The starting design was a nanobody, a small single-domain antibody, modeled against a winged helix-turn-helix domain-containing protein from Bacteria. Domains of this family typically bind DNA. The structures and the outcomes that follow were all computed, and no experiment has yet tested them.

Target sequence: RLQARWKDKPIALMPNEYRLLRYLMEQPGHVFSRGQLIAALGKNEQPIDERTVDAWVSRLRRALRDVGAGYPLRTVRSLGYVLDKP
Starting design: QVQLQESGGGLVQAGGSLRLSCAASGSLSDILTMGWYRQAPGKQRELVAAITSDGYLEYANSVKGRFTISRDNAANTVYLQMNSLKPEDTAVYYCNVMDLDDYGEPDDYWGQGTQVTVSS

Predicted structure:
Amino acid sequence: RLQARWKDKPIALMPNEYRLLRYLMEQPGHVFSRGQLIAALGKNEQPIDERTVDAWVSRLRRALRDVGAGYPLRTVRSLGYVLDKP
Amino acid sequence: QVQLQESGGGLVQAGGSLRLSCAASGSLSDILTMGWYRQAPGKQRELVAAITSDGYLEYANSVKGRFTISRDNAANTVYLQMNSLKPEDTAVYYCNVMDLDDYGEPDDYWGQGTQVTVSS
């Protein structure tokens, strides 16, 4: 079981926020639409929509700020979300 | 402009139950999630349970099977039914409402917190 860390500090993430972060980190700098995130992170047991993706992004942003990682996860208006390169 | 009224905390024996409620009122544009966090002394605040406006549910592993979150959308009220309570559940429980502003950015609103104490 993997745990996200920033400079050896654990980041407090729920499983879906961890999955989101891991997916974004595979292609830093790539803007993902909400539809792309739904397709990549959705599960059969609970359908998700854009509002669920927005909730996960918002909680992930809070978690990153809390450990001192700043604001690397940005909204690109009308397009989606991007995780900046380090 | 946004008011959160929490109720339902208190002192209970281990194995007992409590039901928390939180009614949100005021200038809420577009509720994204409602949920409950808790903070025990000396620990970070942690998410206990959340429900999105479309009904997606999330629980911390430590409470799965014991706690149930639900909502009444007409009343903008969220509930947390806590069963089989353990001393480890002792904490201040905070209602959280995340709303989207006119620019699509999240705003967090927090209740004052309600103490839950589970005695052995």

Residues are numbered sequentially along each chain, not by an antibody scheme. In its modeled pose the nanobody lay across target helices rich in arginine, and all three of its binding loops (CDR1, CDR2 and CDR3) took part. In CDR1, the binder's Asp30 formed a salt bridge with the target's Arg51, and Leu32 rested against Arg51, Asp54 and Ala55. In CDR2, Tyr56 hydrogen-bonded to the target's Asn16 and covered Gln46, Ile48, Thr52 and Trp56, while Glu58 paired with Arg59 and hydrogen-bonded to Trp56. In CDR3, Glu105 and Asp108 formed salt bridges with Arg61 and Arg62, and Met98 and Pro106 sat on Ser58. Two spots looked less comfortable: the binder's Asp54 lay close to the target's Asp49, and Glu58 close to Glu17, like charges in both cases. This design was the first "current lead", the one each new mutant had to beat.

The first mutant carried E58L in CDR2 and E105D in CDR3. It ranked worse than the current lead, which was kept. Glu58 had held a salt bridge with the target's Arg59, and Glu105 one with Arg61. No trustworthy pose emerged for the mutant, so its new contacts can't be read. A likely factor is that leucine has no charge with which to answer Arg59.

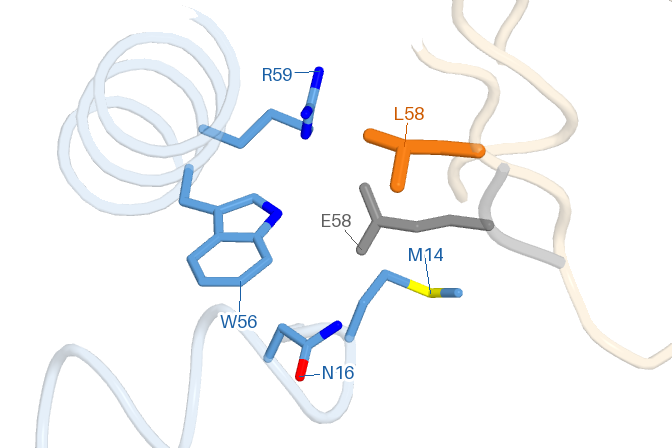
Close-up of the E58L mutation, with the old side chain in gray, the new one in orange, and the target's Met14, Asn16, Trp56 and Arg59 in blue. The close-ups each come from a single predicted structure, whose polar contacts are dashed; a bond that most other predictions lack is treated as absent in the text.

Next came S53R and Y56H, both in CDR2. This mutant was predicted to weaken binding, and the lead stayed as it was. Ser53 had hydrogen-bonded to the target's Arg51, and Tyr56 had spread over Gln46, Ile48, Thr52 and Trp56. The mutant's own placement was too uncertain to interpret. One plausible problem is that S53R set a positive charge beside the positive Arg51.

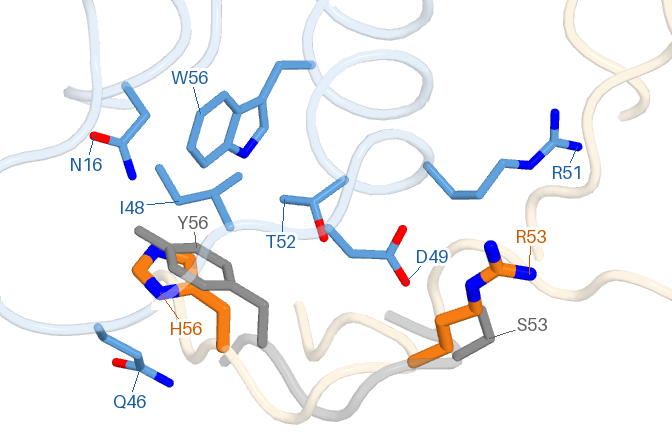
Close-up of the Y56H and S53R mutations, with the target's Gln46, Ile48, Arg51, Thr52 and Trp56 among the residues drawn.

The third mutant combined T52I and Y56N, again in CDR2. It ranked better and became the current lead. Thr52 had made only slight contact with the target's Thr52 and Ala55; Ile52 pressed against both and against Arg51. Asn56 kept just a hydrogen bond to Thr52, giving up tyrosine's broad contact. Elsewhere, the binder's Gln44 now hydrogen-bonded to the backbone of Pro10, and Asp54 to the backbone of Thr52. The larger greasy surface of isoleucine may have outweighed the loss at 56, though the pair was only tested together.

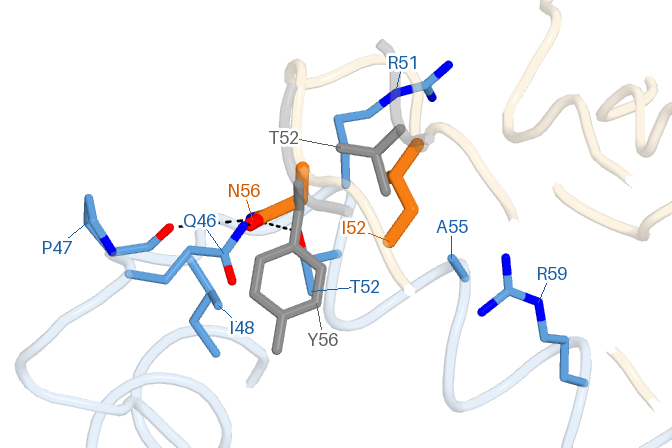
Close-up of the Y56N and T52I mutations, with the target's Gln46, Ile48, Arg51, Thr52 and Ala55 among the residues drawn.

I31Y in CDR1 and N96K in CDR3 were then tried on the new lead. The predicted effect was strongly negative, and neither mutation was carried forward. Ile31 had contributed a backbone hydrogen bond to the target's Arg51, and Asn96 had lain at the edge of Arg62. The modeling gave no dependable arrangement for the mutant. Lysine at 96 would bring a positive charge toward Arg62, which may have contributed.

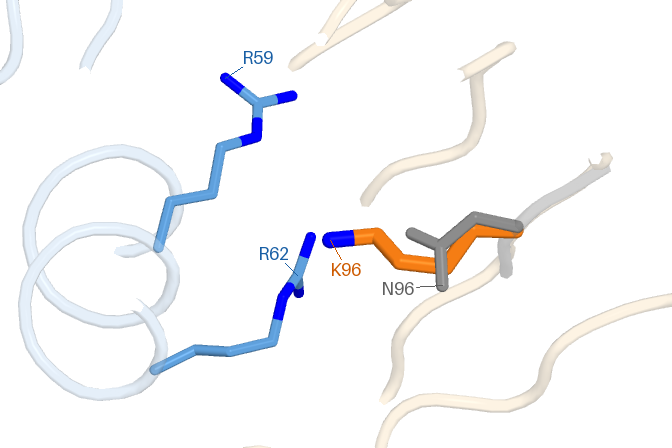
Close-up of the N96K mutation, laid onto the earlier design's pose, with the target's Arg59 and Arg62 drawn.

The next mutant paired N56Y in CDR2, which restored the original tyrosine, with L100F in CDR3. It was predicted to boost binding and took over as the current lead. Asn56 had offered one hydrogen bond to the target's Thr52; Tyr56 again covered Gln46, Ile48, Thr52 and Trp56. Leu100 had grazed Arg51 and Ser58, whereas Phe100 settled against Asp54. The binder's Thr33 also reached Ala55, and Met98 reached Arg59. Both mutations added aromatic surface, a reasonable explanation for the gain, but their shares can't be separated.

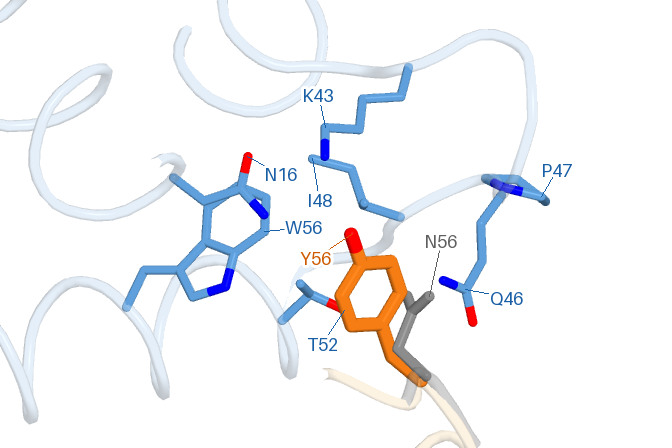
Close-up of the N56Y mutation, with the target's Asn16, Gln46, Ile48, Thr52 and Trp56 among the residues drawn.

I52V and Y59F, both in CDR2, followed. The mutant ranked about level with the current lead, which therefore stayed in place. Val52 still sat against the target's Arg51 and Ala55 but lost Thr52, and residue 59 brushed Met14 both before and after. Thr33 lost its contact with Ala55, and Gln44 its hydrogen bond to Pro10. Valine is a slightly smaller version of the same kind of side chain, which fits the small effect.

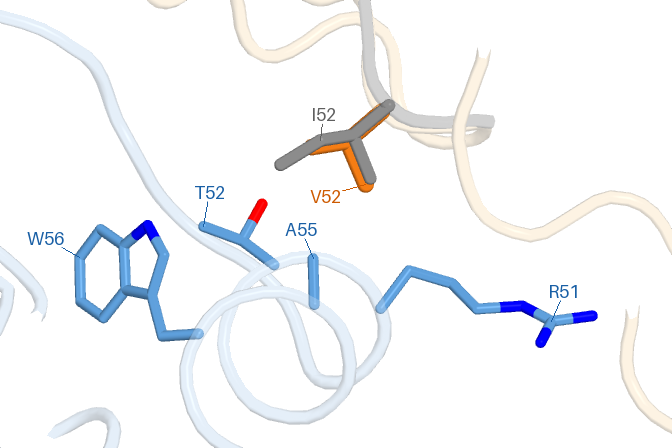
Close-up of the I52V mutation, with the target's Arg51, Thr52, Ala55 and Trp56 drawn.

The next mutant brought Y56N in CDR2 together with E105Q in CDR3. It ranked worse, so the lead did not change. Asn56 exchanged tyrosine's wide contact for a hydrogen bond to the target's Thr52. Glu105 had formed a salt bridge with Arg61 and a hydrogen bond to Tyr71; Gln105 held no lasting contact. Asn96 also lost a hydrogen bond to Arg62, and Met98 its contact with Arg59. Glutamine is neutral and cannot form the salt bridge, a probable part of the cost.

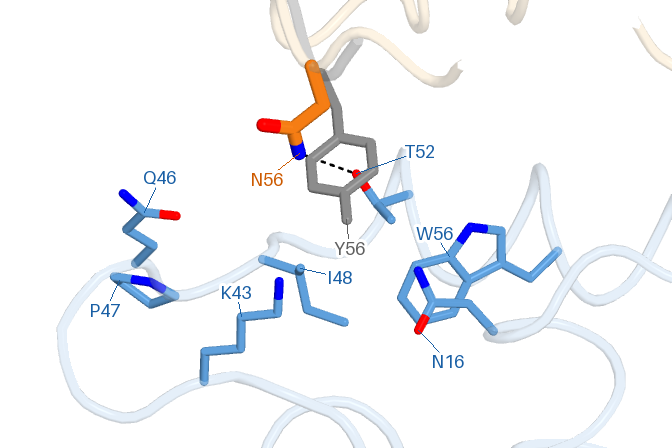
Close-up of the Y56N mutation, with the target's Asn16, Gln46, Ile48, Thr52 and Trp56 among the residues drawn.

M98K and P106R, both in CDR3, came next. This mutant was predicted to diminish binding by a wide margin and was dropped. Met98 had rested on the target's Ser58 and Arg59, and Pro106 on Ser58. The mutant could not be placed with confidence. Still, both mutations added positive charge to a surface already crowded with arginines, where repulsion would be expected.

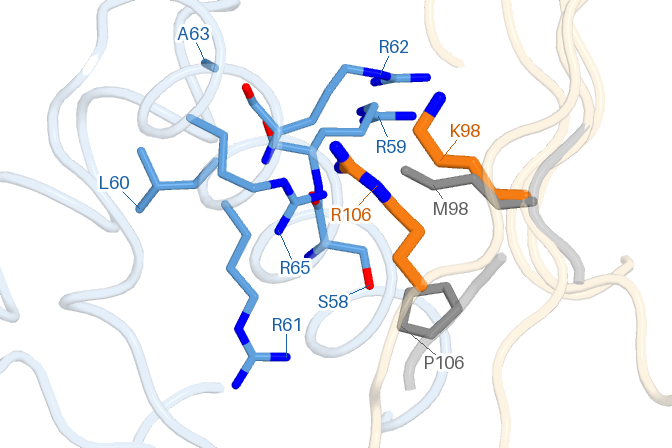
Close-up of the M98K and P106R mutations, laid onto the earlier design's pose, with the target's Ser58, Arg59, Arg61 and Arg62 among the residues drawn.

Another mutant joined I52L in CDR2 to M98E in CDR3. It ranked far worse, and the current lead stood. Ile52 had filled a site beside the target's Arg51, Thr52 and Ala55, and Met98 had covered Ser58 and Arg59. Again the model offered no pose worth reading. A negative charge at 98 might have been expected to suit nearby Arg59, so the contacts leave this large loss unexplained.

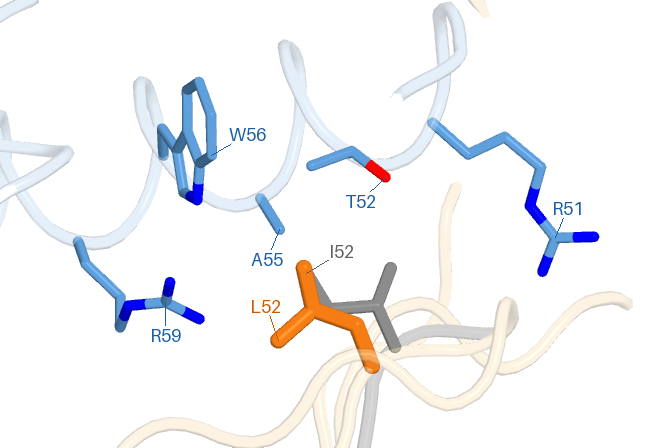
Close-up of the I52L mutation, with the target's Arg51, Thr52, Ala55, Trp56 and Arg59 drawn.

T33E in CDR1 was then combined with D54N in CDR2. The mutant ranked far better and became the current lead. Thr33 had merely leaned on the target's Ala55; Glu33 formed a salt bridge with Arg59. Asp54 had faced the like charge of Asp49, while Asn54 hydrogen-bonded to Asp49 and Thr52 and stayed against Arg51. The binder's Glu58 also picked up a hydrogen bond to Asn16 and contact with Trp56. Better charge matching at both positions is the natural inference, although the pair does not show which mutation mattered more.

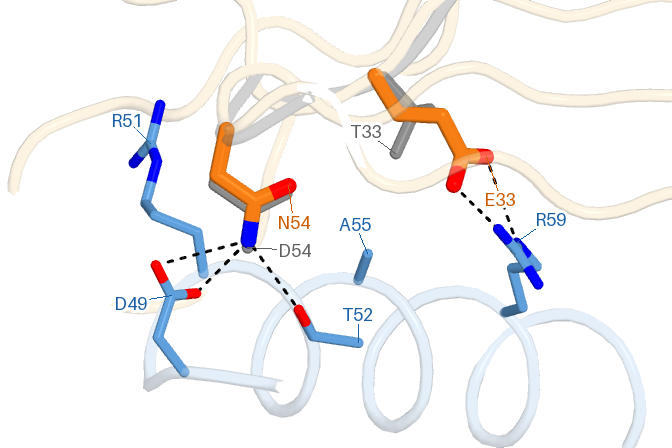
Close-up of the D54N and T33E mutations, with the target's Asp49, Arg51, Thr52, Ala55 and Arg59 drawn.

Two CDR1 mutations, D30Y and L32V, were tested on this lead. The result was a large predicted loss, and the lead was retained. Asp30 had formed a salt bridge with the target's Arg51; Tyr30 found no stable partner. Leu32 had covered Arg51, Asp54 and Ala55, but Val32 only skimmed Arg51. Ile31 lost its backbone hydrogen bond to Arg51 as well. Losing the charge that paired with Arg51 probably hurt, but the smaller side chain at 32 may have too.

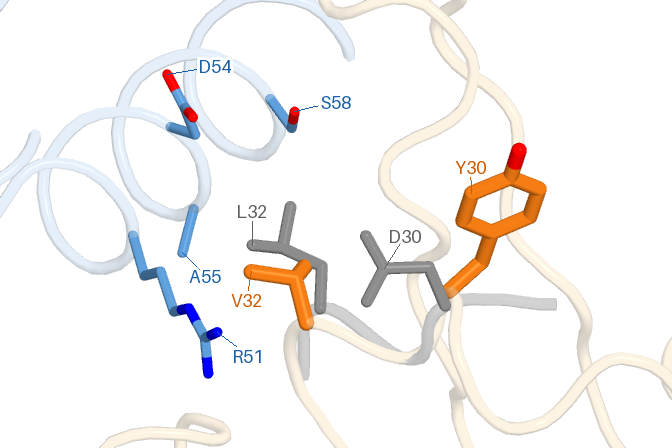
Close-up of the L32V and D30Y mutations, with the target's Arg51, Asp54, Ala55 and Ser58 drawn.

Y56N in CDR2 and F100L in CDR3 together undid an earlier pair. The mutant was predicted to weaken binding, so both aromatic residues were kept. Tyr56 had hydrogen-bonded to the target's Gln46 and covered Gln46, Ile48, Thr52 and Trp56; Asn56 was left with a hydrogen bond to Thr52. Residue 100 made only light contact either way. Glu58 lost its hydrogen bond to Asn16 and came near the like-charged Glu17. The reduced aromatic surface is the simplest explanation.

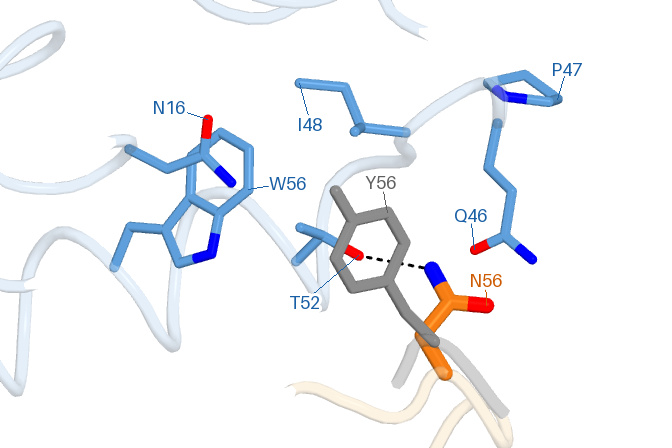
Close-up of the Y56N mutation, with the target's Asn16, Gln46, Ile48, Thr52 and Trp56 among the residues drawn.

The mutant after that held I52E in CDR2 and G104H in CDR3. It ranked far worse than the current lead and went no further. Glu52 gained a hydrogen bond to the target's Thr52 but no longer rested on Arg51. Gly104 had lain at the margin of Arg61, and His104 secured nothing lasting. Glu58 also left Trp56 and moved near Glu17. A charged side chain probably fits poorly where isoleucine had made greasy contact.

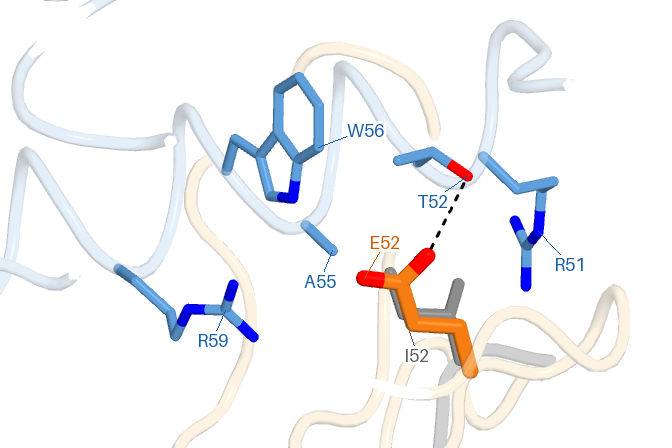
Close-up of the I52E mutation, with the target's Arg51, Thr52, Ala55, Trp56 and Arg59 drawn.

I52L returned, this time with Y56T, both in CDR2. The predicted effect was strongly negative, and the lead was unchanged. Leu52 kept the target's Thr52 and Ala55 but let go of Arg51, and Thr56 held nothing steadily. The damage spread: Leu47 lost Arg59, Asn54 lost its contact with Arg51, and Leu57 lost its backbone hydrogen bond to Gln46. Threonine is much smaller than tyrosine and has no ring, which likely explains part of the loss.

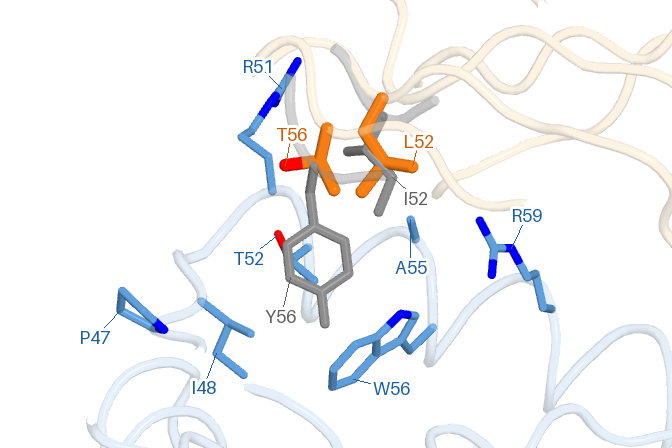
Close-up of the I52L and Y56T mutations, with the target's Ile48, Arg51, Thr52, Ala55 and Trp56 among the residues drawn.

Then came D30E in CDR1 with Y56S in CDR2. This mutant ranked worse and was set aside. Glu30 preserved the salt bridge with the target's Arg51, but Ser56 scarcely met Thr52. Hydrogen bonds to Arg51 from Ile31's backbone and from Ser53 disappeared, as did the one from Leu57's backbone to Gln46. With the charge at 30 intact, the small serine at 56 is the likelier weak point, though not a proven one.

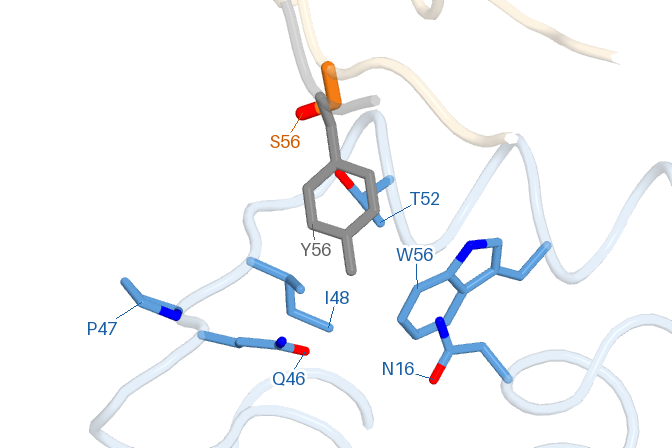
Close-up of the Y56S mutation, with the target's Asn16, Gln46, Ile48, Thr52 and Trp56 among the residues drawn.

Y103D and D108E, both in CDR3, were tried next. The mutant came out roughly even with the current lead, so nothing was carried forward. Tyr103 had lain against the target's Arg77, which Asp103 hardly reached. Glu108 kept the salt bridge with Arg62 and added one with Arg65. Hydrogen bonds to Gln46 from Tyr56 and from Leu57's backbone were lost. Keeping a negative charge at 108 may help explain why so little changed.

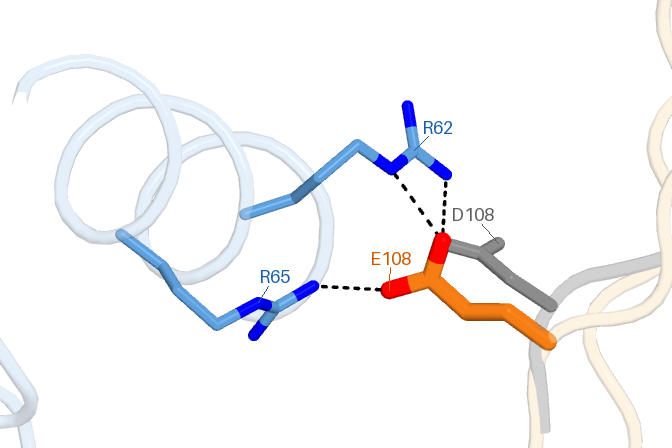
Close-up of the D108E mutation, with the target's Arg62 and Arg65 drawn.

Y59I in CDR2 and D108Q in CDR3 made up the following mutant. No clear change was predicted, and the lead was kept. Residue 59 touched the target's Met14 only lightly in either form. Gln108 replaced the salt bridge to Arg62 with a hydrogen bond and closer contact, and the binder's Tyr37 also moved against Arg62. Leu57's backbone hydrogen bond to Gln46 was lost. Glutamine is polar enough to keep hold of Arg62 without a charge, which may be why the swap was tolerated.

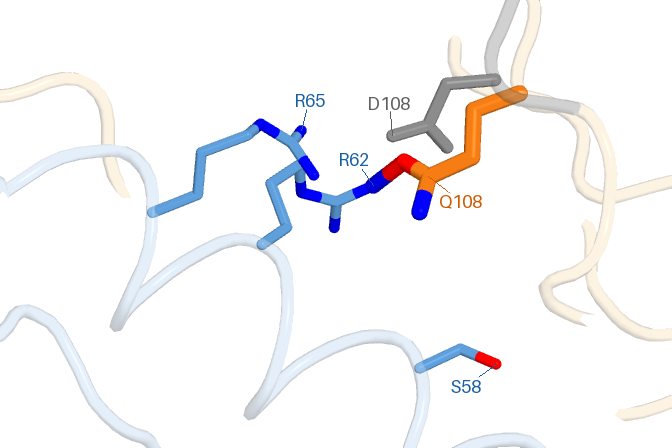
Close-up of the D108Q mutation, with the target's Ser58, Arg62 and Arg65 drawn.

G104W and P106A, both in CDR3, were then introduced. The mutant ranked better and became the current lead. Gly104 had only skirted the target's Arg61; Trp104 lay against Arg34, Thr75, Leu79, Gly80 and Tyr81, and its backbone hydrogen-bonded to Arg61 and Thr75. Ala106 kept little of proline's contact with Ser58. Tryptophan's large aromatic surface is the likely source of the gain, since the visible change at 106 was a loss.

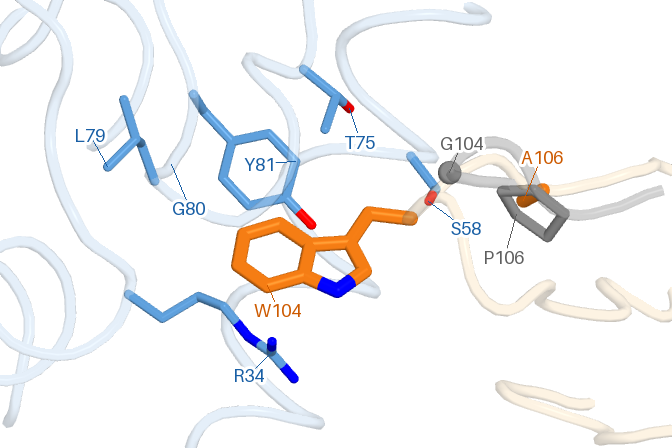
Close-up of the G104W and P106A mutations, with the target's Arg34, Ser58, Thr75, Leu79, Gly80 and Tyr81 drawn.

That mutant was the best design overall, ranking far better than the start, with a confidently predicted interface. It differed from the starting design by T33E, T52I, D54N, L100F, G104W and P106A.

Final design: QVQLQESGGGLVQAGGSLRLSCAASGSLSDILEMGWYRQAPGKQRELVAAIISNGYLEYANSVKGRFTISRDNAANTVYLQMNSLKPEDTAVYYCNVMDFDDYWEADDYWGQGTQVTVSS

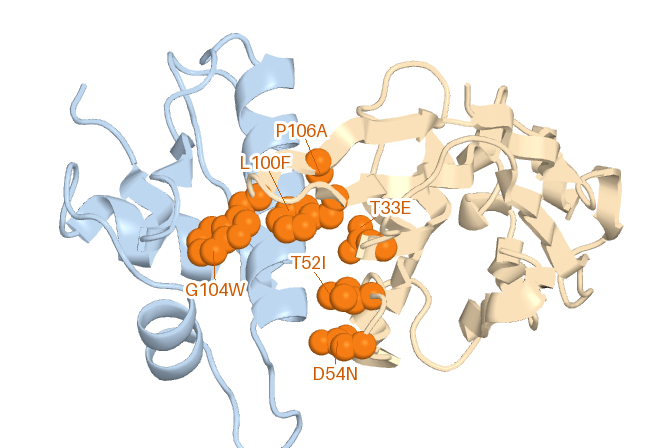
The whole final complex, with the target in pale blue, the binder in pale orange, and the side chains that differ from the start shown as orange spheres.

What did this target want from a binder? Above all, the predictions favored negative charge placed to meet its arginines. Asp30 faced Arg51, Glu33 and Glu58 faced Arg59, Glu105 faced Arg61, and Asp108 faced Arg62. Not every one was equally strict: at 108, glutamate or glutamine did about as well as aspartate. Added positive charge at 53, 96, 98 or 106 always appeared in a losing mutant, though never alone. Negative charge was no cure-all either, since M98E also sat in a losing pair. The predictions favored leaving Met98 in place.

In the middle of CDR2, they favored a greasy, branched side chain at 52. Isoleucine served well and valine about equally, while leucine and glutamate appeared only in mutants that ranked far worse. At 56, tyrosine looked best. Asparagine featured in one improvement, alongside T52I, but histidine, asparagine, threonine and serine all accompanied losses when they replaced tyrosine in other pairs. At 54, asparagine seemed to suit the neighborhood of the target's Asp49 better than aspartate, with the caution that it arrived together with T33E.

Large aromatic residues also earned a place in CDR3. Trp104 opened contact with a patch around Leu79 and Tyr81 that glycine had left uncovered, and Phe100 was favored over leucine, though only ever tested alongside a change at 56. In short, the predictions favor acids opposite the arginines, a compact greasy residue at 52, and broad aromatic rings at 56 and 104. They advise against extra positive charge on this face, and against small replacements for Tyr56.